# Designing a minibinder against Photosystem I P700 chlorophyll a apoprotein A2

The target is Photosystem I P700 chlorophyll a apoprotein A2, from Pseudomonadota.

Target sequence: MFKKTLITFALAAALVGCVSQSTYNQEVQTANTYAGQSKAYQALDAQLQQEIKADQVRIKELQGRLTVTLIDEIVFSSGSAQMNAKGREALEKIVGTLQSVTDKRIVVRGYTDDEPIGPELRQRYPTNWELSTARSSDVVRFLQAKGMDPTRLEASGFGQYQPVANNSTPAGRRENRRIEIVLTDMNF

Starting minibinder, 64 residues: MPKKIKKFEKIVEADEEELFKALSEFLKEILDVFPNNLFSVSLKELEKLPNGKSIYRISIEVEL

All structures and changes in binding described here are computed predictions, and none has been checked by experiment.

## Design 1: Lys44 to Gln

Swap in Gln for the binder's Lys44 and predicted binding ends up weaker than for the starting design, our first incumbent.

Lys44, on strand 2, hydrogen bonds to the backbone of the target's Thr151 and Leu153. With Gln, the binder has no reliable placement, so there are no new contacts to inspect. Lysine's long, positively charged side chain suits backbone carbonyl oxygens, and a shorter, neutral amide may engage them less well. Lys44 stays.

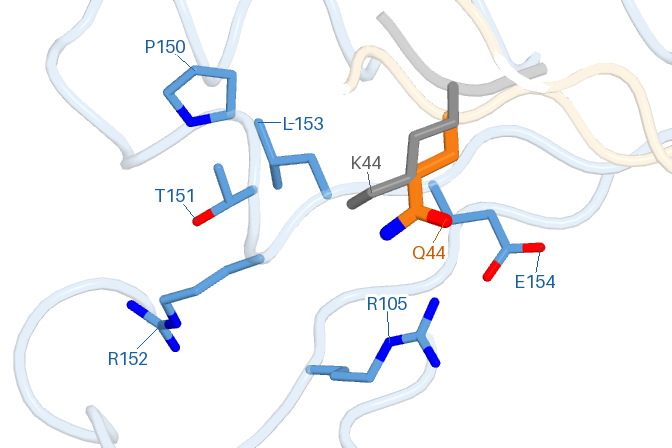
Lys44 to Gln, with the old side chain gray, the new one orange and target residues blue, including Pro150, Thr151 and Leu153. Only one of the repeated predictions is pictured each time, with dashes for its possible hydrogen bonds; a bond that most other predictions lack is treated as absent in the text.

## Design 2: Phe20 to Pro

Against the target, the Phe20 to Pro variant is predicted to perform worse than the incumbent.

Phe20 projects from the binder's helix 1 and rests against the target's Tyr125, Thr133 and Ala134. How the variant docks is uncertain. Proline probably costs twice: it removes a broad aromatic surface, and it lacks the backbone NH that helps hold a helix together.

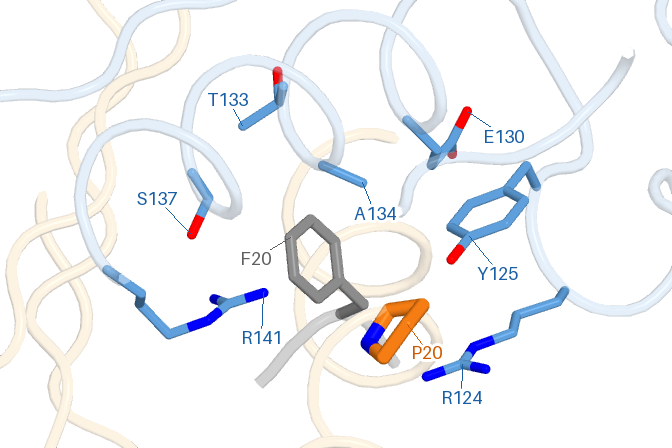
Phe20 to Pro, with target residues including Tyr125, Thr133 and Ala134.

## Design 3: Leu27 to Gln

In summary, Leu27 to Gln is a predicted setback.

Leu27, further along helix 1, lies against the target's Trp129, while the Gln variant cannot be placed with confidence. Leucine offers the tryptophan ring a nonpolar surface. An amide there would likely give up some of its water without finding new hydrogen bond partners.

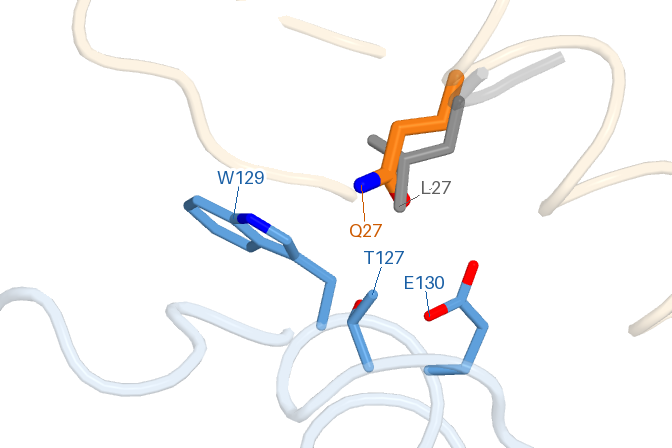
Leu27 to Gln beside the target's Thr127, Trp129 and Glu130.

## Design 4: Glu45 to Arg

Change Glu45 to Arg and the result is expected to be a weaker binder.

Glu45, on the binder's strand 2, only grazes the target's Gln144, and the variant yields no dependable complex. So slight a contact does not explain the loss, although reversing the charge may contribute.

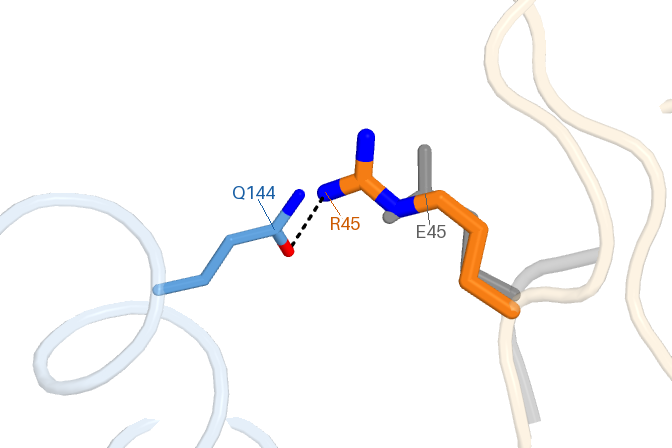
Glu45 to Arg beside the target's Gln144.

## Design 5: Ser24 to Glu

The Ser24 to Glu variant performs far worse than the incumbent in the prediction.

Ser24, on helix 1, hydrogen bonds to the target's Glu130. The variant's own contacts are uncertain, but it trades a small hydrogen bond donor for a larger carboxylate next to an acidic residue. Charge repulsion and crowding are both plausible causes.

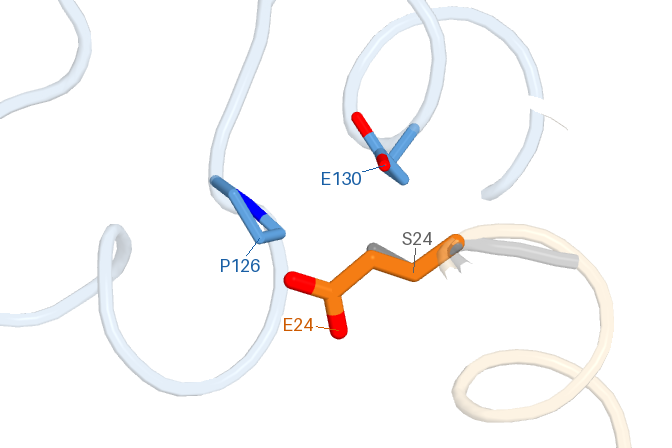
Ser24 to Glu, overlaid on the earlier design's pose, with the target's Pro126 and Glu130.

## Design 6: Leu27 to Ser

The computed verdict on Leu27 to Ser is a setback.

The incumbent's leucine meets the target's Trp129, whereas the serine variant finds no convincing position. Serine is small and polar, so it probably leaves the ring less well covered.

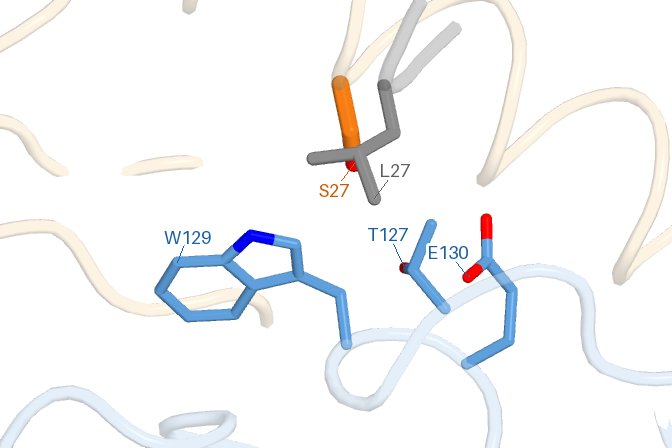
Leu27 to Ser beside the target's Thr127, Trp129 and Glu130.

## Design 7: Leu27 to Arg

Swap in Arg for Leu27 and modelled binding ends up far weaker.

No trustworthy arrangement emerges to show what replaces leucine's contact with the target's Trp129. Arginine can stack on tryptophan when the geometry allows, but here its length and charge seem poorly suited to a spot that holds a compact nonpolar group.

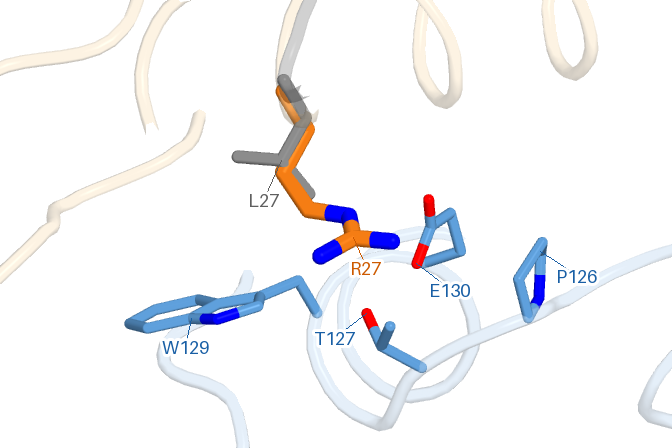
Leu27 to Arg, overlaid on the earlier design's pose, with the target's Pro126, Thr127, Trp129 and Glu130.

## Design 8: Val41 to Tyr

Against the target, the Val41 to Tyr variant is predicted to fare far worse than the incumbent.

Val41, on strand 2, has two jobs. Its side chain touches the target's Thr133, and its backbone hydrogen bonds to that of the target's Gly157, helping pair the two proteins' strands. The variant's placement is unresolved. Tyrosine may be too bulky to fit without prying those strands apart. The starting design remains the incumbent.

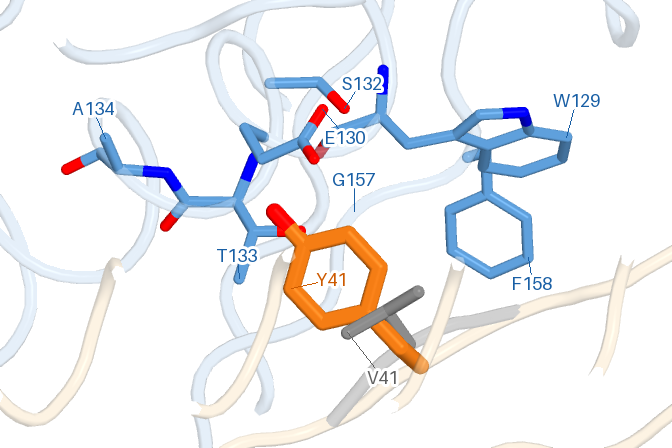
Val41 to Tyr, overlaid on the earlier design's pose, with target residues including Trp129, Thr133 and Gly157.

## Design 9: Val41 to Ile

Val41 to Ile amounts to a predicted improvement.

Ile41 keeps the contact with the target's Thr133 and the backbone bond to Gly157, and it also reaches Trp129. Like valine, isoleucine is branched at the beta carbon and favors strands. Its one extra carbon apparently adds nonpolar contact without the crowding suspected for tyrosine. This design becomes the incumbent.

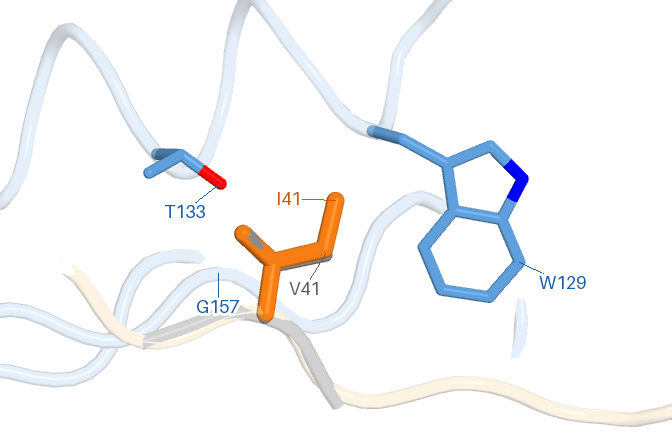
Val41 to Ile among the target's Trp129, Thr133 and Gly157.

## Design 10: Leu27 to Ala

Change Leu27 to Ala in the new incumbent and the binder is expected to end up far weaker.

Alanine's methyl group is probably too short to reproduce leucine's contact with the target's Trp129, and the variant cannot be docked reliably. Since alanine is nonpolar and favors helices, the result suggests that size matters here as well as polarity.

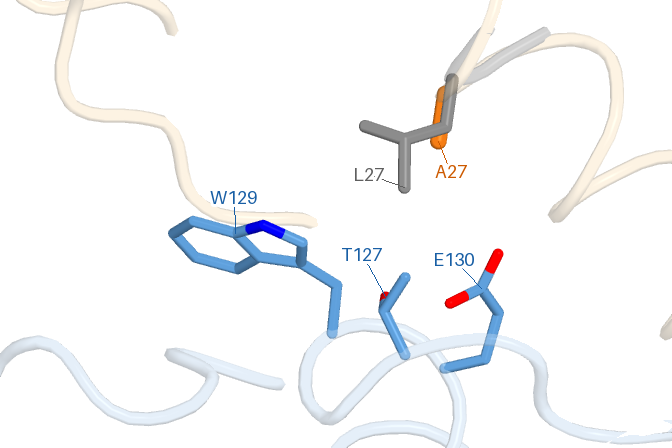
Leu27 to Ala, overlaid on the earlier design's pose, with the target's Thr127, Trp129 and Glu130.

## Design 11: Ser24 to Asn

As modelled, the Ser24 to Asn variant performs far worse than the incumbent.

Asparagine could in principle donate a hydrogen bond to the target's Glu130, as serine does, yet no well-defined complex results. Because it is neutral, charge repulsion cannot be the whole story at this position. Limited room would account for both Asn and Glu.

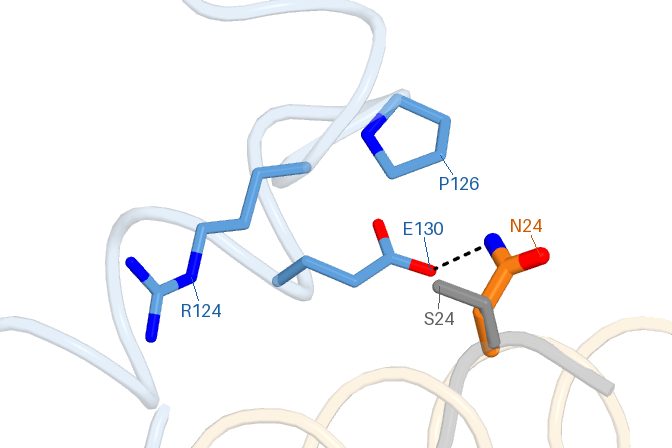
Ser24 to Asn near the target's Arg124, Pro126 and Glu130.

## Design 12: Phe39 to Asn

In summary, Phe39 to Asn is a large predicted improvement.

Phe39, on strand 2, leans on the target's Trp129, whereas Asn39 only brushes the target's Trp129, Phe158 and Gln162. Meanwhile the binder's neighboring Leu38 leaves the target's Tyr161 and settles against Trp129. Removing the phenyl ring may let this stretch fit the tryptophan better, so a residue that makes a contact is not necessarily the best occupant of its position. The new incumbent carries Asn39 and Ile41.

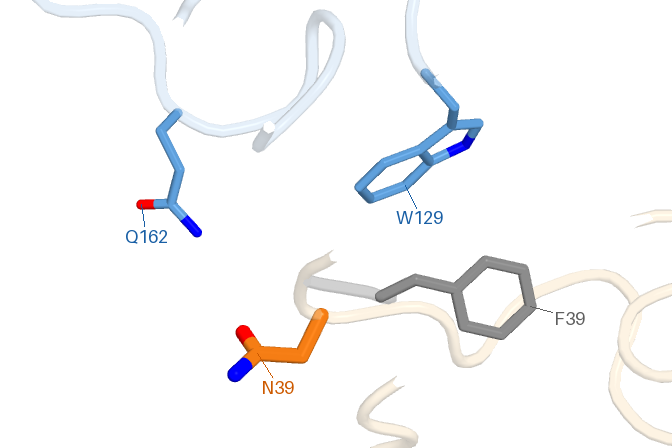
Phe39 to Asn near the target's Trp129 and Gln162.

## Design 13: Ser24 to Ala

Swap in Ala for Ser24 and predicted binding ends up weaker.

Ala24 sits against the target's Pro126, but it has no hydroxyl to bond with Glu130. The new nonpolar contact apparently does not repay that loss, which suggests that being small is not enough here. Ser24 stays.

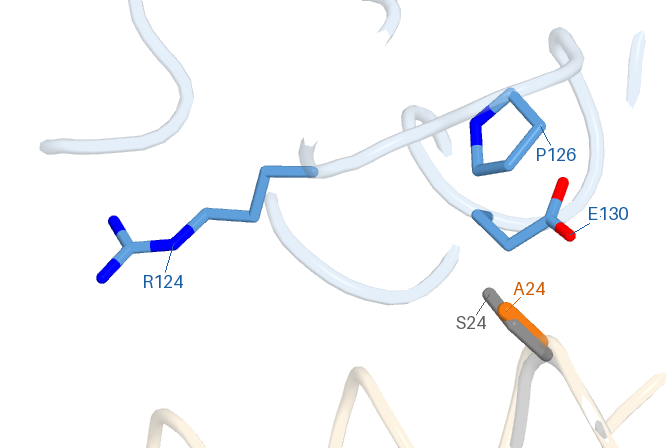
Ser24 to Ala near the target's Arg124, Pro126 and Glu130.

## Design 14: Phe20 to Tyr

Against the target, the Phe20 to Tyr variant is computed to perform worse than the incumbent.

Tyr20 still meets the target's Tyr125 and Ala134 and gains a hydrogen bond to Ser137, but the contact with Thr133 disappears. Accommodating the hydroxyl may shift the ring, and the new bond may not offset the lost packing and the cost of shedding water. Phe20 stays.

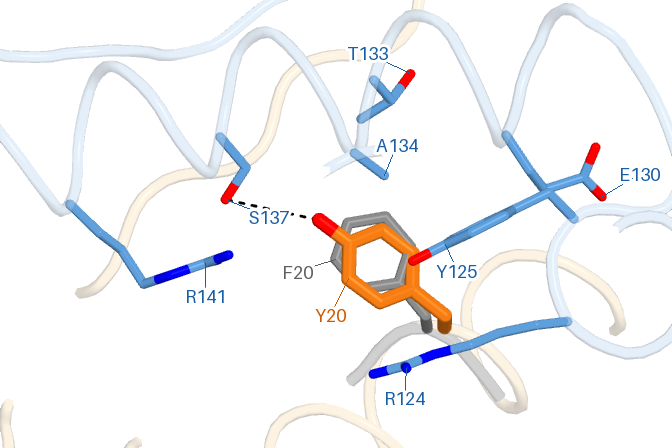
Phe20 to Tyr, with target residues including Tyr125, Thr133, Ala134 and Ser137.

## Design 15: Leu38 to Val

The predicted verdict on Leu38 to Val is an improvement.

At this binder loop position, both side chains lie against the target's Trp129. Elsewhere, the binder's Ser24 now nestles against the target's Glu130 in addition to hydrogen bonding with it. The shorter valine may allow a closer fit, though the contacts at position 38 alone do not explain the gain. Val38 is kept.

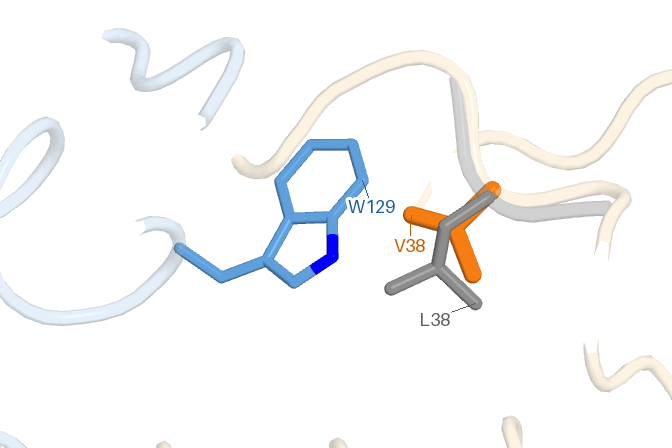
Leu38 to Val beside the target's Trp129.

## The resulting binder

The best design overall combines Leu38 to Val, Phe39 to Asn and Val41 to Ile. It is predicted to bind far better than the starting design, and its interface is modelled with confidence.

Final sequence: MPKKIKKFEKIVEADEEELFKALSEFLKEILDVFPNNVNSISLKELEKLPNGKSIYRISIEVEL

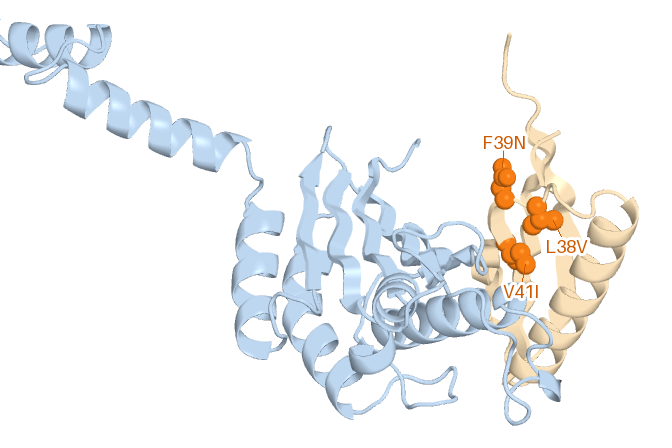
The whole final complex, with the target pale blue, the binder pale orange and the side chains of Val38, Asn39 and Ile41 as orange spheres.

## What this target wants from a binder

The predictions favor a binder that pairs a strand with the target while covering the neighboring helix. The backbones of the binder's Ile41 and Leu43 bond to the target's Gly157 and Ala155. Polar side chains support this pairing: Ser42 bonds to the target's Glu154 and Ser156, Lys44 to its backbone at Pro150, Thr151 and Leu153, and Glu45 to its Gln144. The binder's Glu16 forms a salt bridge with the target's Arg141, Leu23 and Leu43 cover its Thr133, and Ser40 meets its Phe158. Binder positions 16, 23, 40, 42 and 43 are never varied, so their preferences remain open.

Around the target's Trp129, the favored binder side chains are aliphatic and of moderate size: Leu27, Val38 and Ile41, with Asn preferred over Phe at 39. On helix 1, the predictions favor a plain phenyl ring at 20 and a small hydrogen bond donor, serine, at 24 facing the target's Glu130.

They argue against Pro or Tyr at binder position 20, a larger side chain or loss of the hydroxyl at 24, and polar, charged or very small residues at 27. They also disfavor the bulk of Tyr at 41, Gln in place of Lys at 44, and Arg in place of Glu at 45.